# Reading the interface between a minibinder and RecX

The starting design is an 80-residue helical minibinder that rests its second, third and fourth helices against the regulatory protein RecX from Pelistega ratti. All structures and binding effects here are model predictions, not experimental findings.

Target sequence: MPYQTEEIQTTNGQPTNIPSSKPINLLNKAVMLLSRREYSEQELRQKLYRYTDDEVAINQVITRLQKEKWQSDTRFAENFVSSKQTRWGSQKIIQALSKHHLEQDTLVDIKMSLRETEYERALVVWNKKFKGQKATTPQEKAKQMRFLASRGFSADIVRKIVF

Starting binder sequence: MSELERLLRQAQSPSLTFGEFLRILRQFRREFPEQFEEFLEQVDEKAEGYPEDDLRAFFELYRNSFPEFLESLIESEESQ

Co-folded model of the target and the binder:
């Protein structure tokens, strides 16, 4: 009798070309990630954990990348701030950075630098959203204040722009 | 000079540091995202068998492979 059950898809007739049979080159995976953008150490660690749960191997890869300056929390933070400061106030930026376990001195320096430009940045964001139209009713004033506050601009700055 | 030719010239610069090379790659990704993914797939295939702990070998792999990839893209555009 010929067999009809050969179509039972328990065959991993998936021949031996399955990539999972090869050792994962963790260093290459990290380099591929860094080729796309800057990563914080914490973020890179989380990405690498998806390939392995071997903490020693992950630590060795990260240490090597940092020694050769392929990964830098400072560069990550600078690029993050540069990218976000056009849309966000200082508090939102610092809050988002807090999950990356950056050094406290770095966060303090960023916060101080962002404060120096916060009014001008908030004005640009406000103008893009509201087209320069000052609020004339209490309801519109509240709407504009809520929008700017939700972007992380300080209450002091928000009041200066809306009122 | 086309944007691909500009990138190629930058990628062939002597004494290119890794940081400078990454900036070039990321610019390529922004402007040619589909071709960037194709490049990464090719380099991932070439990385088979490379020492897992030799970071400079990986940098050399990327640095040597990227200009060749760009040249092939430029030739393809000129053939059209």
């Amino acid at each position: 009798m010929p067999y009809q059950t050969e179509e039972i898809q328990t065959t991993n007739g998936q021949p031996t070309n399955i990539p999972s049979s090869k050792p994962i080159n963790l260093l290459n995976k990290a380099v591929m990630l860094l080729s796309r953008r800057e990563y914080s150490e914490q973020e890179l660690r989380q990405k690498l954990y998806r390939y392995t749960d071997d903490e020693v191997a992950i630590n060795q890869v990260i240490t090597r990348l940092q020694k050769e300056k392929w990964q830098s929390d400072t560069r990550f933070a600078e690029n993050f701030v540069s990218s976000k400061q056009t849309r966000w106030g200082s508090q939102k930026i610092i809050q988002a950075l807090s999950k990356h376990h950056l050094e406290q001195d770095t966060l303090v320096d960023i916060k101080m630098s962002l404060r120096e430009t916060e009014y001008e940045r908030a004005l640009v964001v406000w103008n893009k959203k509201f087209k320069g139209q000052k609020a004339t009713t209490p309801q519109e004033k509240a709407k504009q204040m809520r929008f700017l506050a939700s972007r992380g601009f300080s209450a002091d700055i928000v009041r200066k722009i809306v009122f | 000079m086309s944007e691909l030719e500009r990138l190629l010239r930058q990628a062939q610069s002597p004494s290119l540091t890794f940081g400078e090379f990454l900036r070039i790659l990321r610019q390529f990704r922004r402007e040619f995202p589909e071709q960037f993914e194709e490049f990464l797939e090719q380099v991932d295939e070439k990385a088979e068998g490379y020492p897992e702990d030799d970071l400079r070998a990986f940098f050399e792999l990327y640095r040597n492979s990227f200009p060749e990839f760009l040249e092939s893209l430029i030739e393809s555009e000129e053939s059209q």

The binder's Phe18, Leu55 and Phe59 gather around the target's Trp70, while its Phe58 and Tyr62 lie against the target helix bearing Leu27, Asn28 and Val31. Salt bridges join binder Arg26, Glu37 and Asp44 to target Glu38, Arg36 and Lys29, respectively.

Each step alters the baseline, the best design so far. Substituted residues are always the binder's, and the partners they contact are the target's.

## Step 1: Leu40→Gln/Asp53→Tyr/Leu55→Val

Next to the baseline, this variant is predicted to bind worse. Gln40 settles against Met32, loop residue Tyr53 leans on Arg64, and Val55 keeps leucine's partners while adding Arg64. However, binder Tyr62 loses its hydrogen bond to Asn28, which may offset those gains. The baseline stays.

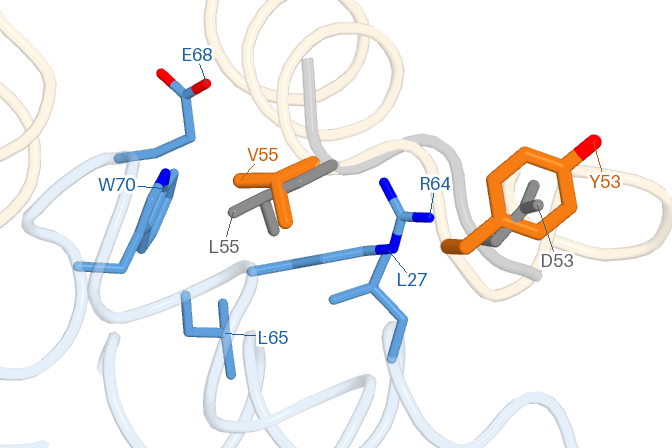
Leu55→Val and Asp53→Tyr near Leu27, Arg64 and Trp70, with old side chains gray, new ones orange and target residues blue. Throughout, dashed lines are the polar contacts of just the one model drawn; a bond that most other predictions lack is treated as absent in the text.

## Step 2: Glu52→Lys/Tyr62→Arg

This variant's predicted binding underperforms the baseline. Lys52 still touches Asn25, and Arg62 retains tyrosine's contacts with Asn28 and Val31, so the contacts offer no explanation. Added positive charge may be unwelcome on a surface rich in lysine and arginine.

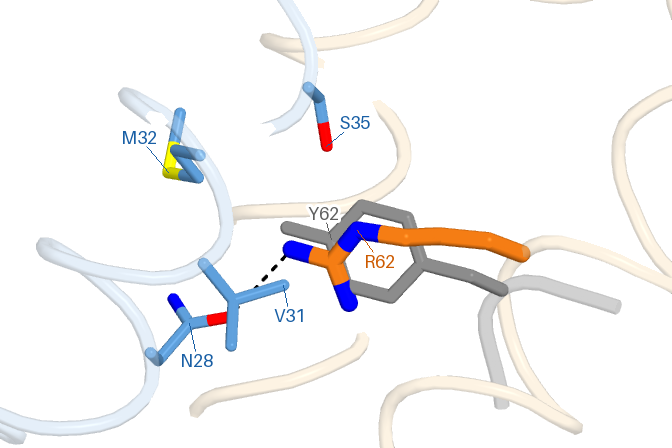
Tyr62→Arg beside target Asn28 and Val31.

## Step 3: Tyr62→Met

The mutant should bind less avidly than the baseline. Methionine, on helix 4, cannot replace tyrosine's hydrogen bond to Asn28 and only grazes Val31 and Ser35. Binder Asp44 also loses its bond to Asn28. New packing elsewhere apparently fails to compensate for these polar links.

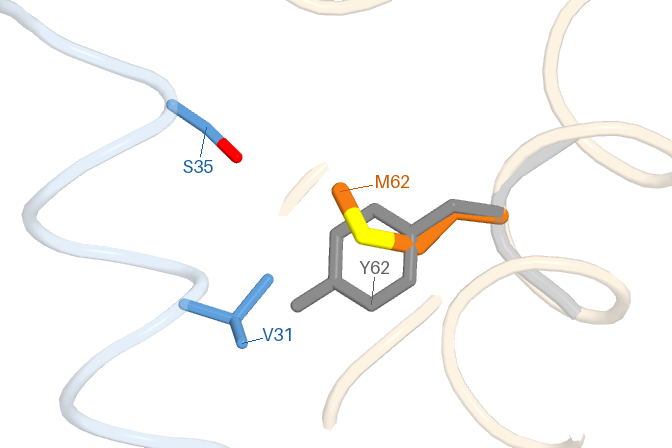
Tyr62→Met beside target Val31 and Ser35.

## Step 4: Glu48→Ile/Phe59→Leu

This pair pushes predicted binding downward. Uncharged Ile48 gives up helix 3's salt bridge to Lys22. Leu59 still meets Trp70, where binder Leu22 arrives and Leu55 drops away. Either the missing charge or the rearranged packing could be responsible.

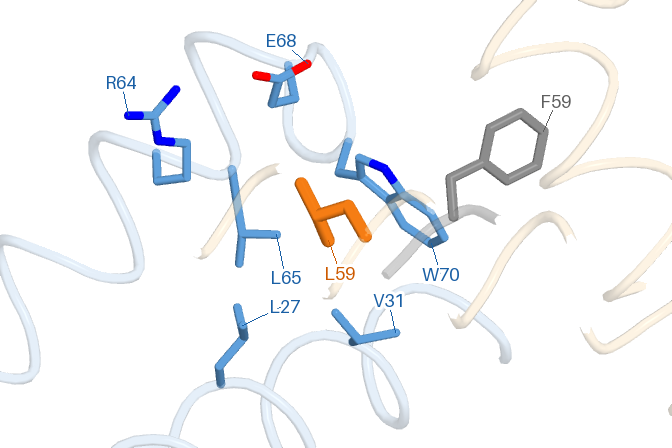
Phe59→Leu near target Leu27, Val31 and Trp70.

## Step 5: Leu25→Asn/Asp53→Ile

The variant is predicted to bind far worse than the baseline. Previously, Leu25 on helix 2 brushed Ser35, and Asp53 made a backbone hydrogen bond to Arg64. The model cannot place the variant reliably, so its new contacts are unknown. Asparagine may destabilize the helix.

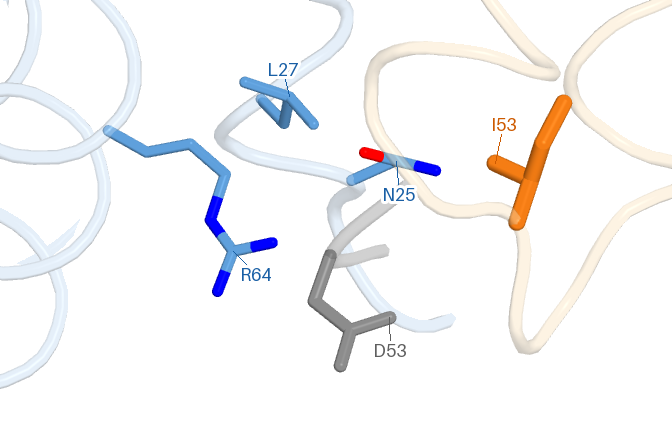
Asp53→Ile overlaid on the earlier pose, near target Asn25, Leu27 and Arg64.

## Step 6: Ala47→Ser

Predicted binding falls far short of the baseline, and no dependable pose emerges. Ala47, on helix 3, only skimmed Asn25 and Asn28, so its contacts hardly explain this. Serine is more polar and less helix-friendly, which might disturb the binder's own structure.

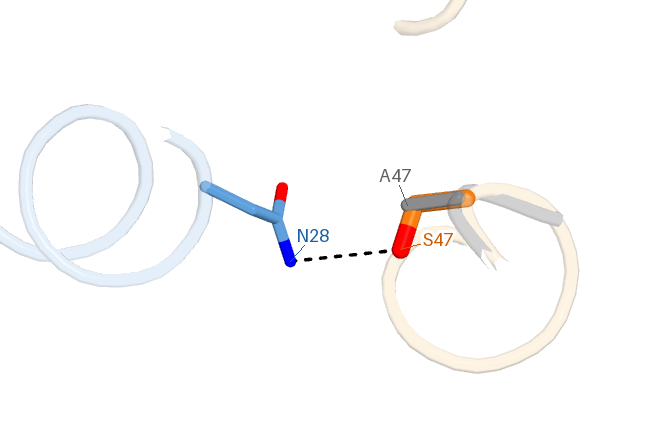
Ala47→Ser beside target Asn28.

## Step 7: Phe36→Tyr/Asp44→Glu/Phe59→Tyr

This mutant should bind much less avidly than the baseline, and its placement is uncertain. The original residues touched Ser35 and Arg36; Asn28, Lys29 and Met32; and Trp70, respectively. Each substitution is conservative but lengthens a side chain, perhaps crowding a close fit.

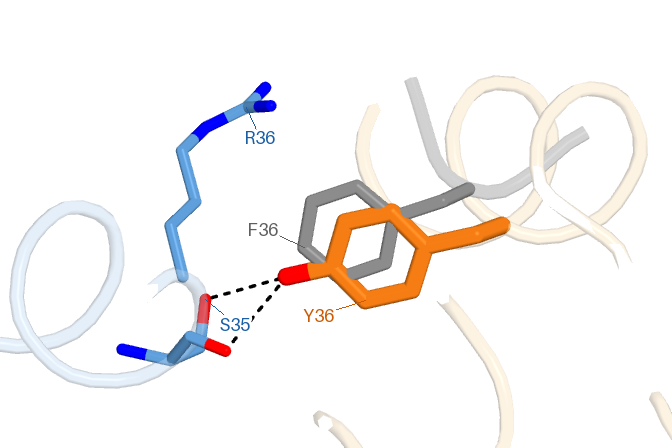
Phe36→Tyr beside target Ser35 and Arg36.

## Step 8: Tyr50→Lys/Glu52→Pro

These substitutions drive predicted binding sharply downward, leaving no trustworthy pose. Both original residues lay in the loop beside Asn25, Tyr50 only lightly touching it. Proline restricts the backbone and the pair adds net positive charge; either could unsettle this loop. The starting design remains the baseline.

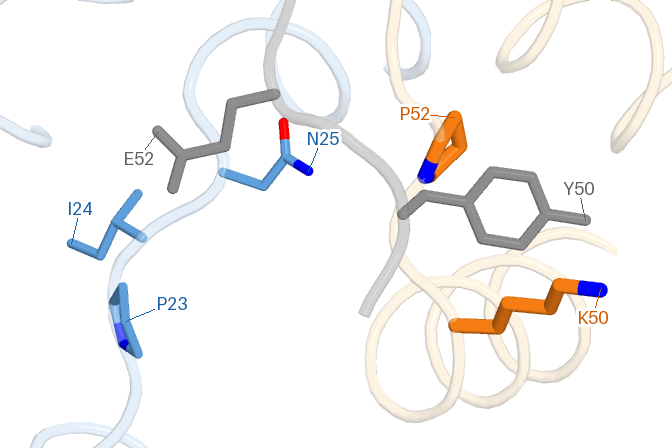
Glu52→Pro and Tyr50→Lys overlaid on the earlier pose, near target Pro23, Ile24 and Asn25.

## Step 9: Phe18→Met/Gly19→Leu/Gly49→Ser

Next to the baseline, this variant is predicted to bind better. On helix 2, Met18 keeps the Trp70 contact and Leu19 just reaches Lys69 and Arg75; Ser49 has no lasting partner. The pose shifts: binder Leu22 gains Trp70 and Phe59 gains Val31 and Glu68, while Leu55 leaves Leu65 and Trp70.

Replacing flexible glycines may also steady the helices, though no substitution can be credited alone. All three enter the baseline.

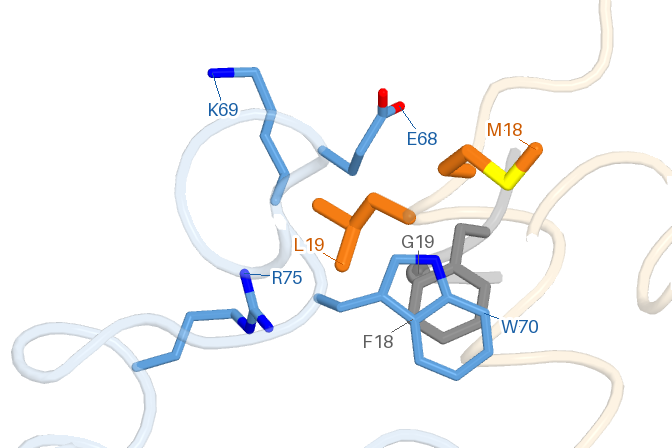
Phe18→Met and Gly19→Leu near target Lys69, Trp70 and Arg75.

## Step 10: Asp53→Asn

The variant's predicted binding outperforms the baseline. Now neutral, this loop residue grazes Leu27 instead of Pro23. The benefit probably comes from the accompanying shift: binder Arg29 hydrogen-bonds to the Arg36 backbone, Leu40 meets Arg36 and Leu55 regains Leu65, although Phe59 releases Val31 and Glu68. Asn53 is carried forward.

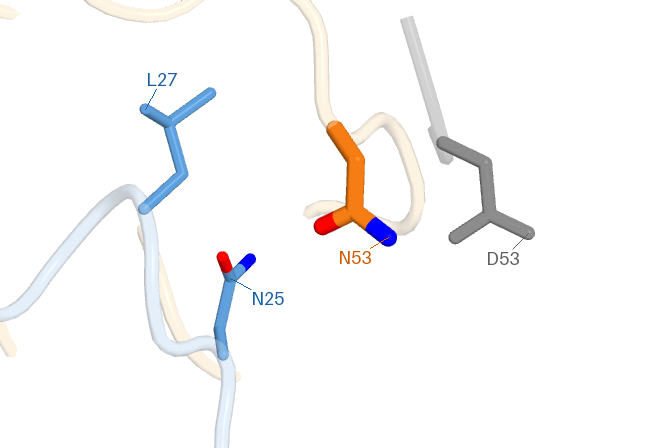
Asp53→Asn near target Asn25 and Leu27.

## Step 11: Asn53→Asp/Phe58→Ala/Tyr62→Asn

This mutant should bind far less avidly than the baseline. Asp53 makes a backbone hydrogen bond to Arg64 and Asn62 bonds to Asn28, but binder Asp44 loses its Asn28 bond. Ala58 cannot cover Asn25, Leu27 and Asn28 as phenylalanine did, and position 62 stops pressing on Val31. Removing two rings plausibly hollows out the interface.

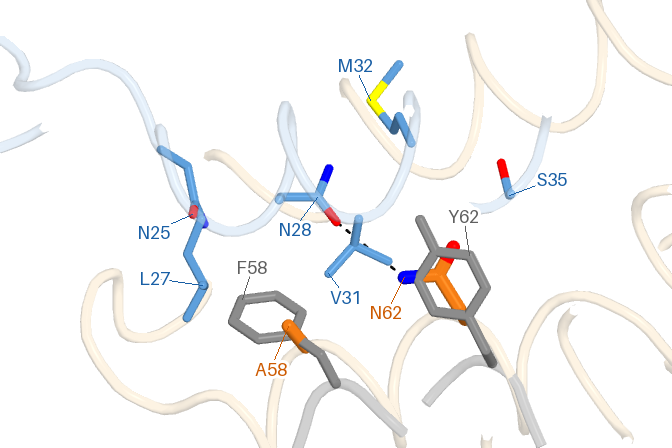
Tyr62→Asn and Phe58→Ala near target Asn25, Leu27, Asn28 and Val31.

## Step 12: Leu40→Phe/Glu48→Asp/Phe58→Tyr

Together these lower predicted binding. In a shifted pose, Phe40 trades Arg36 for Val31 and Met32, and Tyr58 lies against Ile24 and Leu27, away from Asn25 and Asn28. The shorter Asp48 loses the salt bridge glutamate now makes with Lys29, one possible cost. The baseline stays.

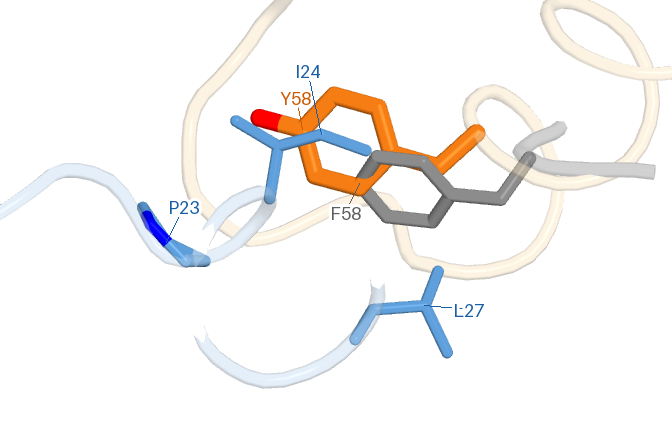
Phe58→Tyr near target Pro23, Ile24 and Leu27.

## Step 13: Phe36→His/Phe58→Tyr

Compared with the baseline, this variant is predicted to bind better, although binder Arg29 loses its hydrogen bond to the Arg36 backbone. His36 keeps phenylalanine's partners, Ser35 and Arg36, with a more polar ring. Tyr58 covers Leu27 and Asn28 and hydrogen-bonds to Asn25.

The contrast with step 12 suggests that tyrosine's fit depends on the accompanying substitutions. Both join the baseline.

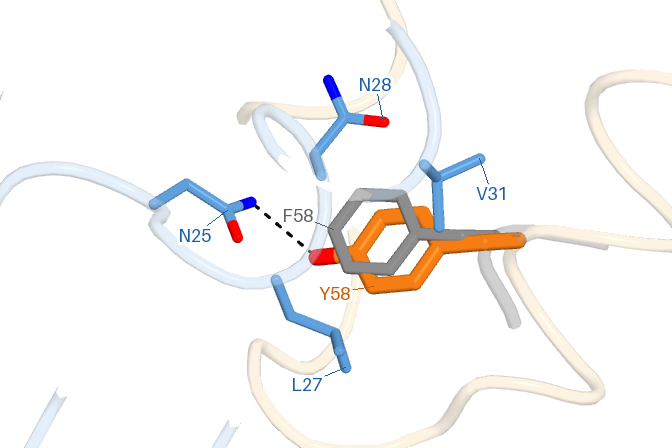
Phe58→Tyr near target Asn25, Leu27 and Asn28.

## Step 14: Glu37→Lys/Leu55→Phe/Phe59→Ile

Predicted binding trails the baseline by a wide margin. Phe55 keeps leucine's partners, and Ile59 touches Val31 as well as Trp70. Lys37, however, abolishes the salt bridge to Arg36. That charge reversal is the clearest suspect, though the reshaped hydrophobic cluster may contribute.

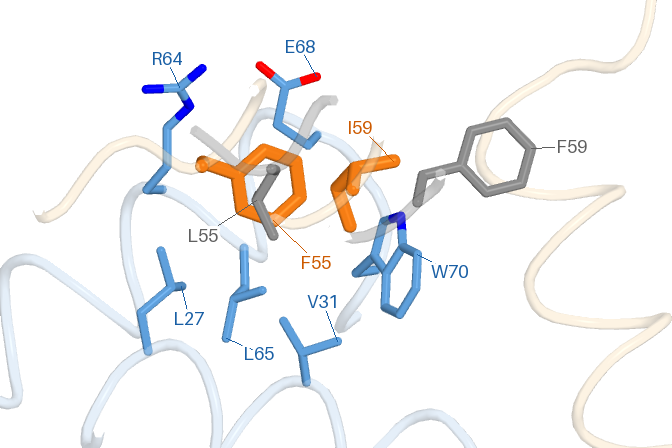
Leu55→Phe and Phe59→Ile near target Leu27, Val31, Leu65 and Trp70.

## Step 15: Met18→Asp/Tyr58→Asn

This mutant should bind less avidly than the baseline. Asp18 still touches Trp70, but a charged carboxylate is generally a poor partner for that ring. Asn58 keeps the Asn25 hydrogen bond while losing Leu27 and Asn28, suggesting that the bond cannot replace aromatic packing.

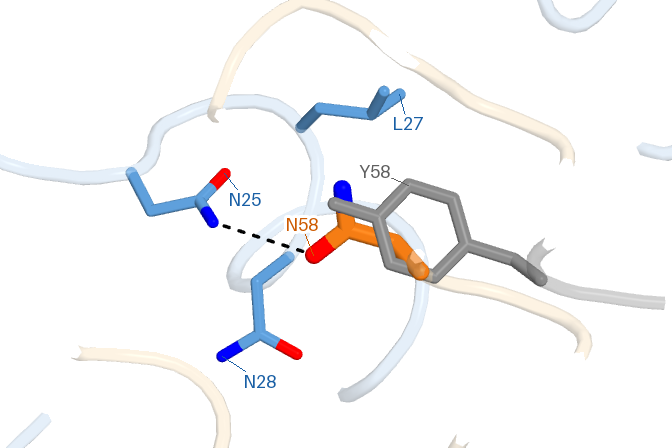
Tyr58→Asn near target Asn25, Leu27 and Asn28.

## Step 16: Leu19→Lys/Ala47→Leu/Phe59→Leu

This trio pushes predicted binding steeply downward. Lys19 keeps the Arg75 contact but pairs like charges. Leu47 spreads from Asn28 onto Ile24 and Asn25, and Leu59 reaches well beyond Trp70. The pose shifts, pulling binder His36 and Leu40 off Arg36 and breaking Asp44's salt bridge to Lys29. Extra bulk at position 47 may pry helix 3 away.

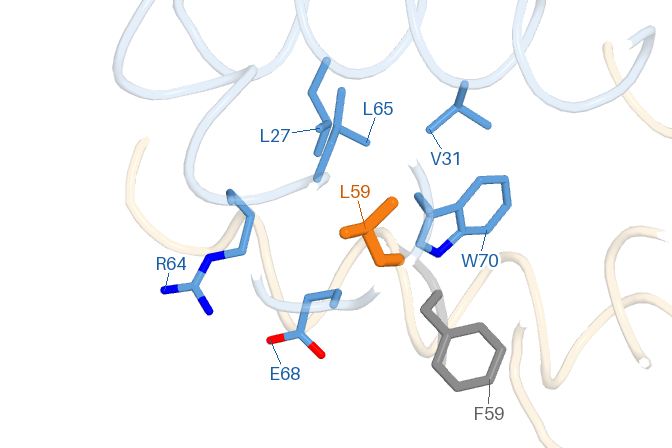
Phe59→Leu near target Leu27, Arg64, Leu65 and Trp70.

## The resulting design

The best design comes from step 13 and carries Phe18→Met/Gly19→Leu/Phe36→His/Gly49→Ser/Asp53→Asn/Phe58→Tyr. It is predicted to bind far better than the start, with a confidently modelled interface.

Final binder sequence: MSELERLLRQAQSPSLTMLEFLRILRQFRREFPEQHEEFLEQVDEKAESYPENDLRAYFELYRNSFPEFLESLIESEESQ

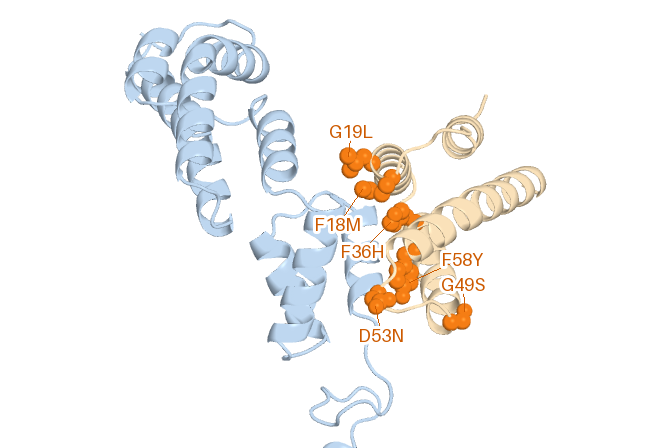
The whole complex, with the target pale blue, the binder pale orange and side chains that differ from the start as orange spheres.

## What RecX wants from a binder

The predictions favor hydrophobic side chains at binder positions 18, 22, 55 and 59, surrounding target Trp70. At binder positions 58 and 62 they favor tyrosines, which combine packing against Leu27 and Val31 with hydrogen bonds to Asn25 and Asn28. Neutral asparagine suits loop position 53, and a ring such as histidine fits position 36.

The favored design also keeps complementary charges: binder Glu37 with Arg36, Asp44 with Lys29, and Arg26 with Glu38. Arg26 additionally bonds to the target backbone at Leu34 and Arg37.

The predictions argue against replacing Ala47, removing the rings at 58 and 62, or adding positive charge near the target's basic residues. Most substitutions were tested in groups, so the single-substitution evidence for Ala47, Asn53 and Tyr62 is the most direct.